The target is a proteinase inhibitor I42 chagasin domain-containing protein from an Acidobacteriota bacterium.

Target sequence: MTSLSPTAPSNTLAPQATGTTTPTTTVAPAPTHAVGPDVPAGLTPATRTIAGSVGPLASYPAPCYVGLYACERYRFTLQREGAVEVTLSWQGGPRAMLIQLYRAGAGLVHEDVAPRDGAPTITFRRTGLEPMEYELRVVNWEPDTTHAFTMTLTTWQ

Starting minibinder sequence: QEFAERLQRLKRMKGKKLSDAEYEEIMAFFYEIDEEGVEFSEEEKEELREVLDFFLEQRAERRAQ

Predicted complex (target, then binder):
């Protein structure tokens, strides 16, 4: 049984969210904003899930970040001005991976890391994105290891 | 040439607690050299990795607060 449920790992019918009545967490103020700006109303979401891994640096003839880090690259296109939300989770410590979003053939839009000593997951959201092709780079921060990951990409346009 | 001078400035910032403005300056530098395909010697690559590792560690620390 190798098939995971790609469409419903979270947020379907009932909130499976942590605890129906879970008390407030021990860390009182989370960051002042969740994961980024609110998505404008009226846009249509589309979600896909990607499972993969990033291996050691020596296995990559065209590494990322001026050739310093191994990475896997994933392209997507917005046909209209829109938004994106990405969640990346991986096996390993919180400092095993990071994520970048680029305009294809152009500049960096967003770079993010997990909190030190936090869960090995990153979530971010960007809005007001121009209609063009973008490239997500899933970066292995550790040069000599392989890390498996799952990434959920939601676009709105 | 310009990038070598900027790299030396960033190297001096390694190990210091960075302001938000300094963090943004570092992001802009790495984006620029990555996009322009600037070539570095092996020694310069080691220095870049150390600076970038420090920068990414500091970002992870800031996100923990």
């Amino acid at each position: 049984m190798t098939s995971l449920s790609p469409t419903a790992p979270s947020n379907t019918l009932a909130p499976q969210a942590t605890g129906t009545t879970t008390p407030t967490t021990t860390v009182a103020p989370a960051p002042t904003h969740a994961v980024g700006p609110d998505v404008p109303a009226g846009l249509t979401p589309a979600t896909r899930t990607i499972a993969g891994s990033v291996g050691p640096l020596a296995s990559y003839p065209a590494p990322c970040y001026v050739g310093l880090y191994a990475c896997e690259r994933y392209r997507f296109t917005l046909q209209r001005e829109g938004a994106v939300e990405v969640t990346l989770s991986w096996q390993g410590g919180p400092r095993a991976m990071l994520i970048q979003l680029y305009r294809a053939g152009a500049g960096l839009v967003h770079e993010d890391v997990a909190p030190r000593d936090g869960a090995p997951t990153i979530t971010f959201r960007r809005t007001g994105l121009e209609p063009m092709e973008y490239e997500l780079r899933v970066v292995n921060w550790e040069p000599d290891t392989t890390h498996a990951f799952t990434m959920t990409l939601t676009t709105w346009q | 040439q310009e990038f070598a001078e900027r790299l030396q400035r960033l190297k001096r910032m390694k190990g210091k607690k960075l302001s938000d403005a300094e963090y943004e300056e570092i992001m802009a530098f790495f984006y620029e050299i990555d996009e322009e395909g600037v070539e570095f010697s092996e020694e310069e690559k080691e220095e870049l990795r150390e600076v970038l590792d420090f920068f990414l560690e500091q970002r992870a620390e800031r996100r923990a607060q």

All structures and binding outcomes described here were predicted by computation, not measured.

The first round applied Glu35Met/Leu52Asn to the binder, and the variant came out far behind the starting design in the prediction. Leu52, on the binder's third helix, had rested against the target's Tyr65 and Tyr69, while Glu35, on the second helix, only grazed target residues 105 to 107. The variant could not be placed reliably on the target. A polar amide plausibly suited the two aromatic rings poorly, though Met35 may have contributed. The starting design remained the best design so far.

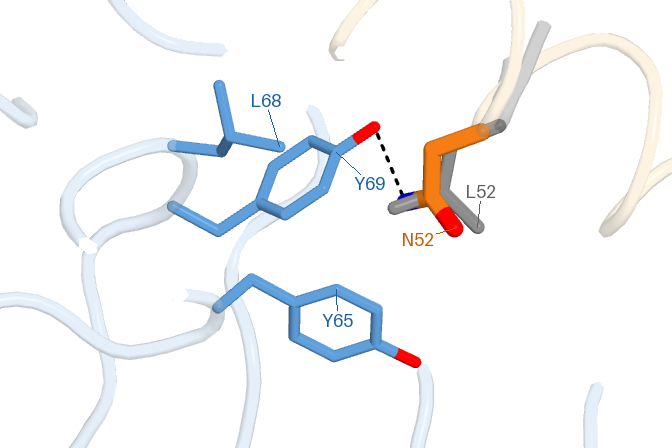
Leu52Asn beside the target's Tyr65, Leu68 and Tyr69, with the old side chain gray, the new one orange and target residues blue. These views use one predicted model apiece and draw its polar contacts as dashes; the text follows the consensus of the predictions, so the two can differ.

Round 2 tried Tyr31Gln/Asp34Glu, which was predicted to be harmless but no improvement, and was not kept. Gln31 retained the tyrosine's contact with the target's Leu108 but not with Gly107. Glu34 gave up the aspartate's hold on target Val66, yet preserved the hydrogen bond to Tyr102 and the salt bridge with Arg137, suggesting that either acid could serve those partners.

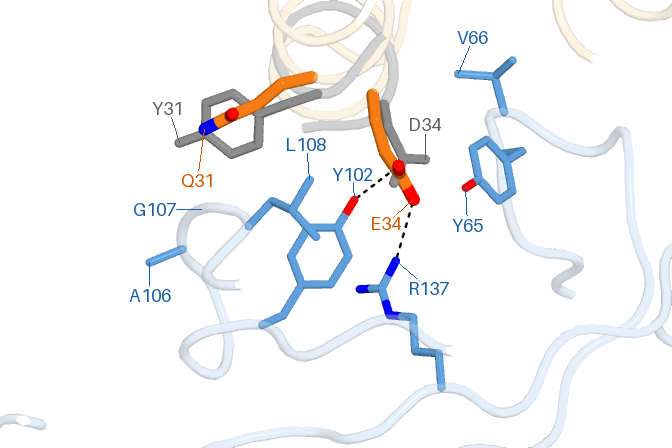
Tyr31Gln and Asp34Glu with target residues including Val66, Tyr102, Leu108 and Arg137.

With Arg49Gln/Leu52Phe, round 3 gave a design expected to be a weaker binder. Arg49 had lain along the target's Leu68, Tyr69 and Pro143 and hydrogen-bonded to the Leu68 backbone. The shorter glutamine lost that bond and the reach to Pro143, although its backbone bonded to Tyr69. Phe52 still met both target tyrosines, so the arginine's loss was a plausible cause, but contacts also shifted elsewhere. Neither substitution was retained.

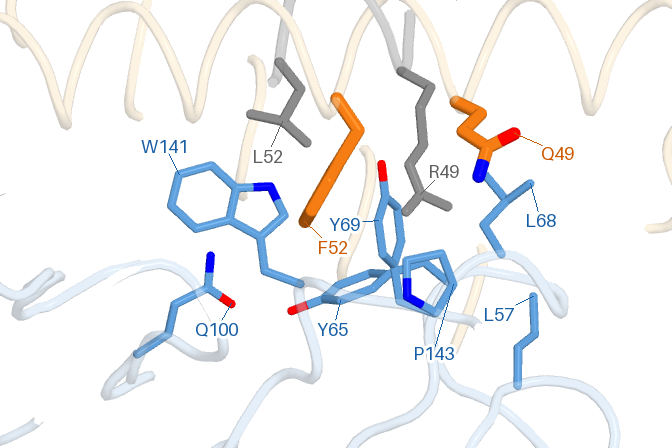
Arg49Gln and Leu52Phe among target residues including Tyr65, Leu68, Tyr69 and Pro143.

Tyr31Leu/Lys45Val, in round 4, was predicted to diminish binding sharply and was dropped. Tyr31 had covered the target's Gly107 and Leu108, and Lys45 had only brushed Leu68. No dependable complex emerged, which those modest contacts did not explain, especially as glutamine had been tolerated at 31. Valine's poor fit to helices may have mattered.

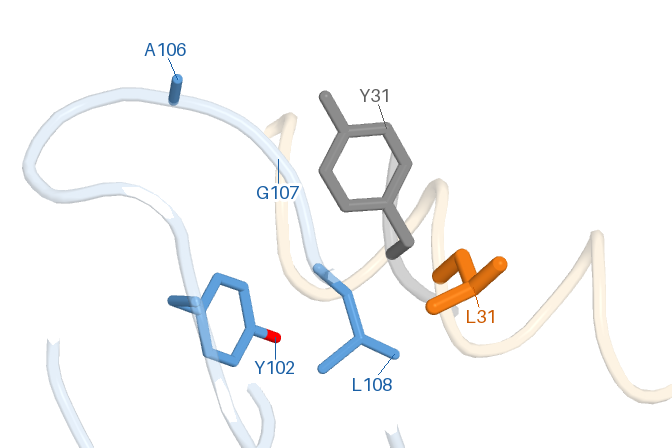
Tyr31Leu near the target's Tyr102, Ala106, Gly107 and Leu108.

Round 5 introduced Asp53Ile/Leu56Asp, and the result was predicted to bind far more weakly. Asp53 had hydrogen-bonded to the target's Tyr69 and Trp141, while Leu56 nestled against those rings and Leu98. The pair removed a hydrogen-bond acceptor and put a charge on a hydrophobic patch. Either could explain why the variant found no settled position, and both were discarded.

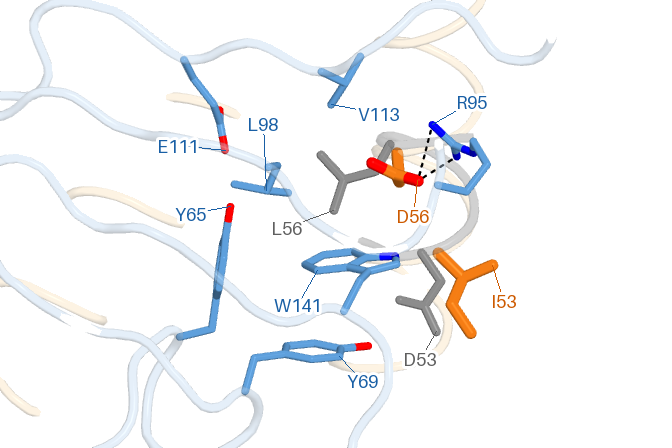
Asp53Ile and Leu56Asp with target residues including Tyr69, Leu98 and Trp141.

In round 6, Arg49His/Glu57Asn was predicted to be very harmful and was set aside. The model gave no trustworthy arrangement of the two chains. Histidine probably could not match the arginine's reach along the target's Leu68, Tyr69 and Pro143, and neutral asparagine could not replace Glu57's salt bridge with target Arg95.

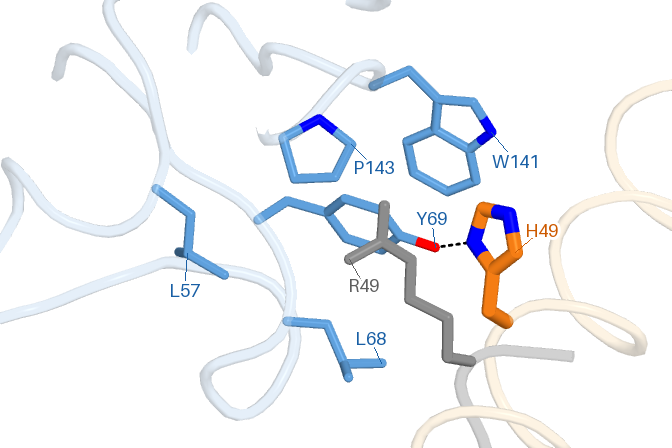
Arg49His beside target residues including Leu68, Tyr69 and Pro143.

Leu52Asn/Ala60Leu followed in round 7 and came out far behind in the prediction, so it too was dropped. Ala60 had sat against the target's Arg116, with a hydrogen bond between their backbones. The binding mode became uncertain, as it had the previous time Asn52 faced the target's tyrosines, so little could be concluded about Leu60 itself.

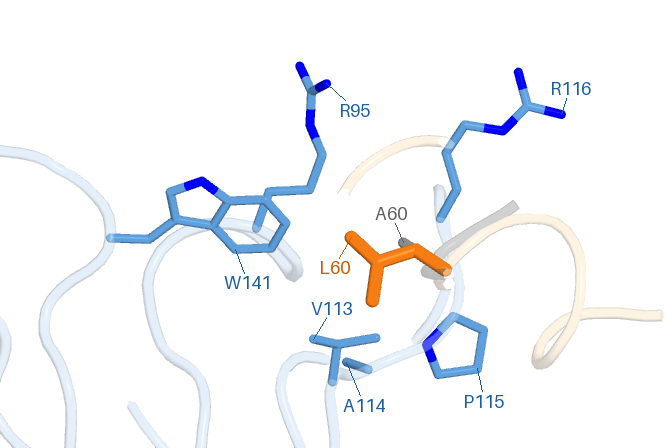
Ala60Leu, with the variant laid onto the earlier design's pose, near target residues including Arg95, Arg116 and Trp141.

Round 8 tested Lys45Glu/Ala64Ile, which was predicted to diminish binding and was not adopted. Position 45 skimmed the target's Leu68 with either charge. Ala64, near the binder's C-terminus, had lightly touched Pro115 and Arg116, whereas Ile64 made no lasting contact. The binder's Ala60 also lost its hold on Arg116, suggesting that the end of the helix had moved.

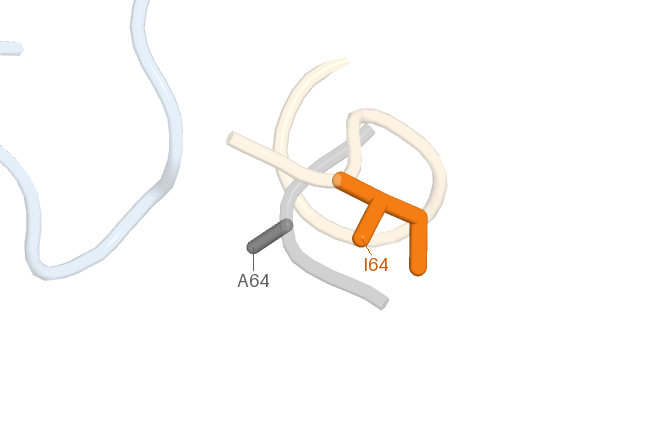
Ala64Ile, with the old binder laid onto the new pose and no target residue close enough to be drawn.

The round 9 variant, Glu35Lys/Leu48Ser, was expected to be a weaker binder and was passed over. Faint contacts disappeared at both positions, Glu35's with target residues 105 to 107 and Leu48's with Leu68. The binder's Asp34 also stopped leaning on Val66, although Glu57 gained a salt bridge with Arg116. These small changes did not clearly explain the decline.

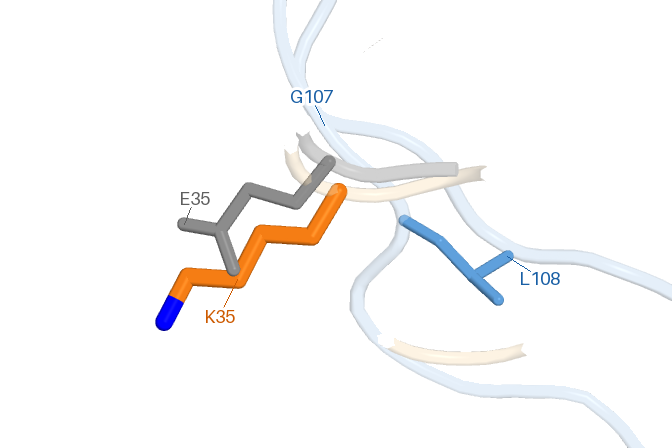
Glu35Lys near the target's Gly107 and Leu108, with the old binder laid onto the new pose.

Round 10 made Leu56Ala/Glu61Gln, a pair predicted to be harmful and not carried forward. Alanine touched the target's Val113 and Trp141 but no longer reached Tyr69 or Leu98, presumably leaving the hydrophobic patch underfilled. Gln61 lost the glutamate's contact with target Arg116, and the neighboring Ala60 lost its backbone bond to that residue.

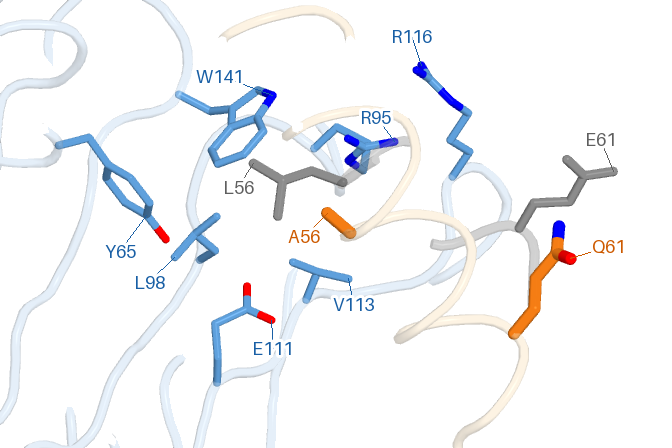
Leu56Ala and Glu61Gln with target residues including Leu98, Val113, Arg116 and Trp141.

Asp53Glu/Glu61Arg, in round 11, was predicted to bind more weakly and was rejected. The longer Glu53 still bonded to the target's Tyr69 but not to Trp141, suggesting that aspartate's length suited bridging them. Arg61 made no stable contact, as might be expected of a positive charge near target Arg116, and Ala60's backbone bond again disappeared.

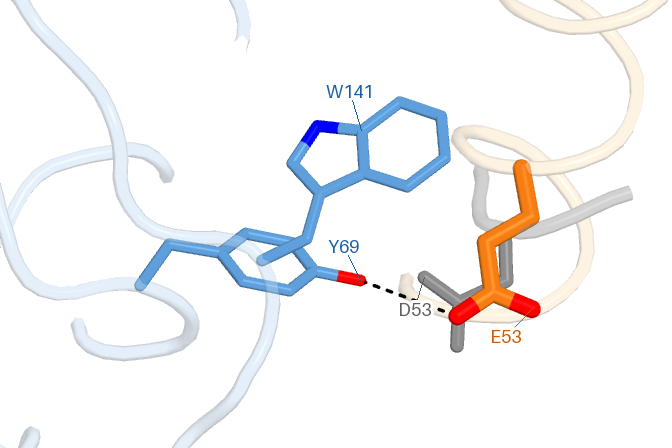
Asp53Glu beside the target's Tyr69 and Trp141.

Round 12 paired Met27Glu/Glu57Asn, which came out behind in the prediction and was not kept. Glu27 lost the methionine's slight contact with the target's Leu108 and Glu111, perhaps through repulsion by the latter. Asn57 touched Trp141 and replaced the salt bridge to Arg95 with a hydrogen bond. The binder also lost its bonds from Asp34 to Val66 and from Asp53 to Tyr69. A complex still formed in the model, so Asn57 alone was unlikely to explain round 6.

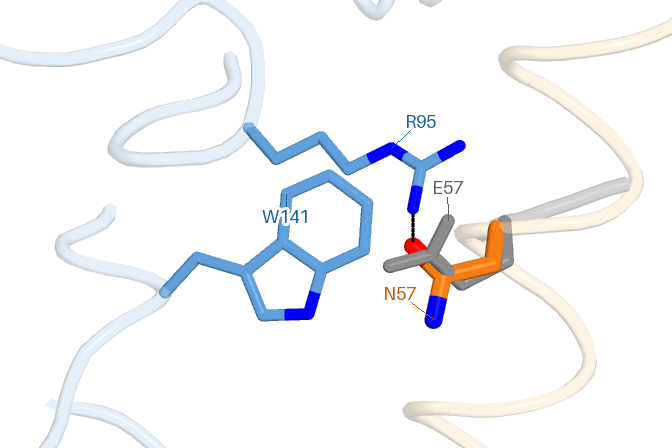
Glu57Asn beside the target's Arg95 and Trp141.

In round 13, Arg49Glu/Asp53Ser was predicted to diminish binding. Glu49 retained only a side-on contact with the target's Leu68, and Ser53 merely grazed Tyr69, without the aspartate's bonds to it and Trp141. New hydrogen bonds from the binder's Tyr23 and Tyr31 apparently did not compensate, and the pair was dropped.

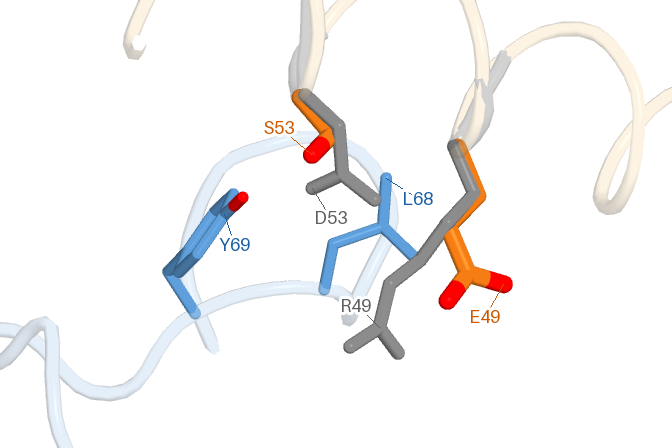
Arg49Glu and Asp53Ser near the target's Leu68 and Tyr69, with the old binder laid onto the new pose.

Lys45Ala/Leu52Gln, in round 14, was expected to be a much weaker binder and was discarded. Its position on the target could not be resolved. Lys45 had contributed little direct contact, so suspicion fell mainly on another polar amide facing the target's Tyr65 and Tyr69.

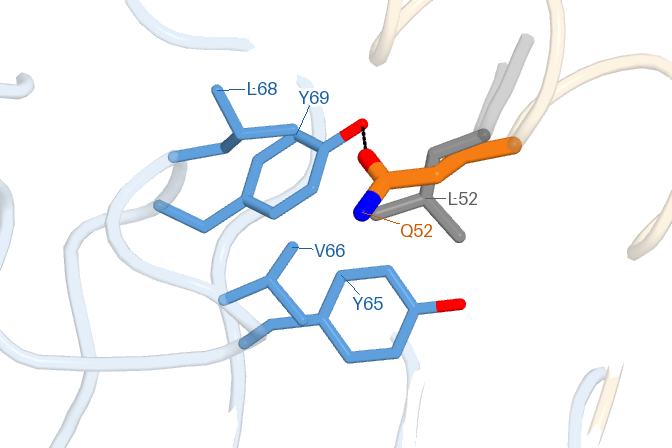
Leu52Gln beside the target's Tyr65, Val66, Leu68 and Tyr69.

Round 15 tried Leu52Pro/Arg63Leu, which was predicted to be severely harmful and left the starting design in place. No reliable complex was obtained. Proline probably disrupted the third helix where it met the target's tyrosines. Leucine, meanwhile, could supply neither Arg63's salt bridge with target Asp112 nor its hydrogen bond to the Val113 backbone.

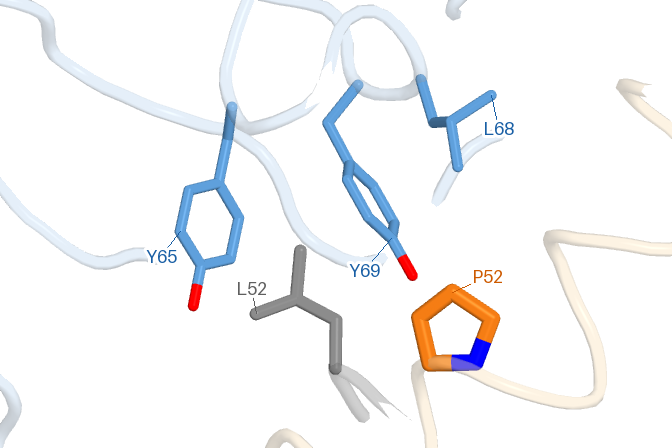
Leu52Pro near the target's Tyr65, Leu68 and Tyr69.

Round 16 introduced Phe40Tyr/Arg63Lys, and the variant was predicted to bind far more tightly, becoming the best design so far. Phe40, in the loop between the second and third helices, had made no consistent contact, whereas Tyr40 settled against the target's Val66. Lys63 preserved the arginine's interactions with Asp112, Val113 and Pro115. The binder's Tyr31 also gained a hydrogen bond to Glu111. The added contacts may have helped, but neither substitution was tested alone.

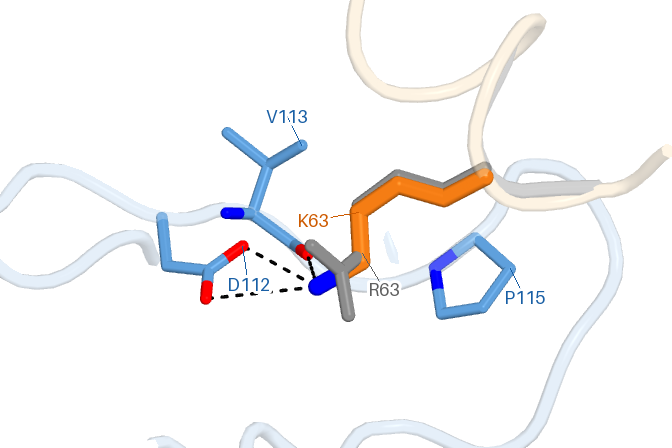
Arg63Lys with the target's Asp112, Val113 and Pro115.

Built on that design, Ile33Leu/Ala60Gln in round 17 was predicted to boost binding and was carried forward as the best design so far. Leu33 touched the target's Val66, as isoleucine had. Gln60 kept the backbone bond to Arg116, added hydrogen bonds to the backbones of Pro94 and Ala114, and lay against Arg95, Val113 and Trp141. Its long, amide-tipped side chain seemed to fill space beyond alanine's reach, making it the likelier, though unproven, source of the gain.

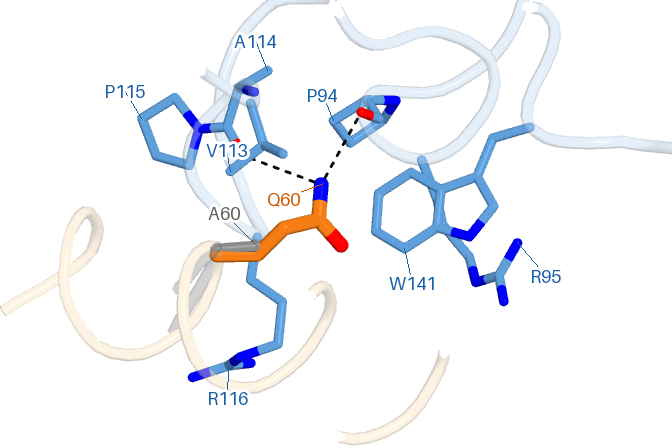
Ala60Gln among target residues including Pro94, Arg95, Ala114, Arg116 and Trp141.

Round 18 added Glu46Lys/Glu61Asp, which came out far behind the round 17 design in the prediction and was dropped. Position 46 had no regular target partner before or after. The shorter Asp61 kept a salt bridge with target Arg116 but no longer lay against it. Far away, the binder's Tyr31 shifted from Leu108 and Glu111 toward Tyr102 and Ala106. The local changes did not readily explain so large a drop.

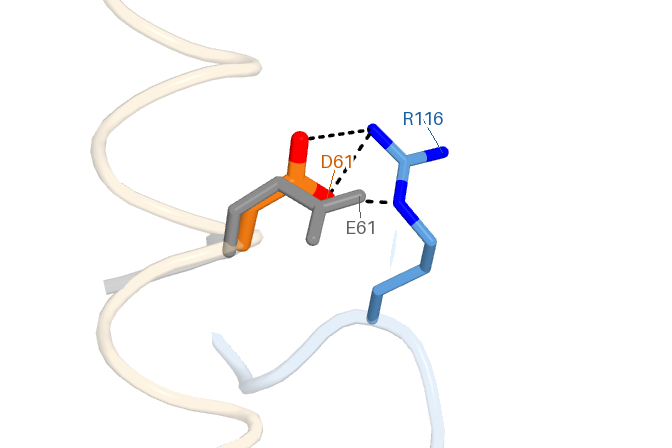
Glu61Asp beside the target's Arg116.

The best design overall came from round 17 and carried Ile33Leu/Phe40Tyr/Ala60Gln/Arg63Lys. It had a confidently modelled interface and was predicted to bind far more tightly than the starting design.

Final sequence: QEFAERLQRLKRMKGKKLSDAEYEEIMAFFYELDEEGVEYSEEEKEELREVLDFFLEQRQERKAQ

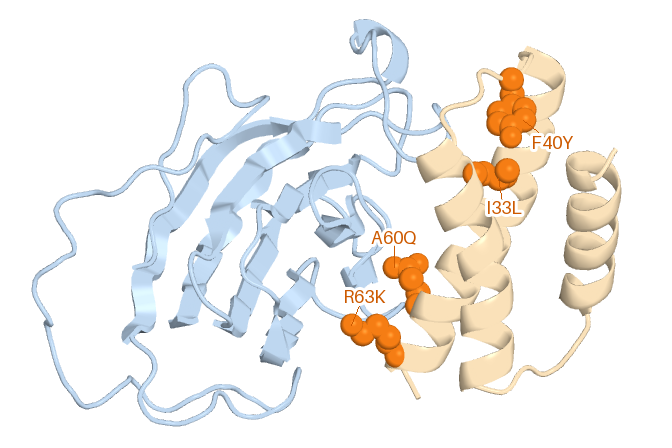
The whole final complex, with the target pale blue, the binder pale orange and side chains that differ from the start as orange spheres.

The predictions favored a third helix with hydrophobic Leu52 and Leu56 against the target's Tyr65, Tyr69, Leu98 and Trp141. Around that core, they favored the long Arg49 along target Leu68 and Pro143, the short Asp53 bridging Tyr69 and Trp141, glutamates at 57 and 61 facing Arg95 and Arg116, Gln60 reaching the backbone of Pro94 and Ala114, and Lys63 opposite Asp112. Elsewhere, the preferred binder had an acid at 34 for target Tyr102 and Arg137, Tyr31 against Leu108 and Glu111, and Leu33 and Tyr40 on Val66.

Because substitutions came in pairs, the warnings are inferences. The predictions disfavored designs with polar residues or proline at 52, a small or charged residue at 56, or replacements for Arg49, Asp53, Glu57 or Glu61, even conservative ones at 53 and 61.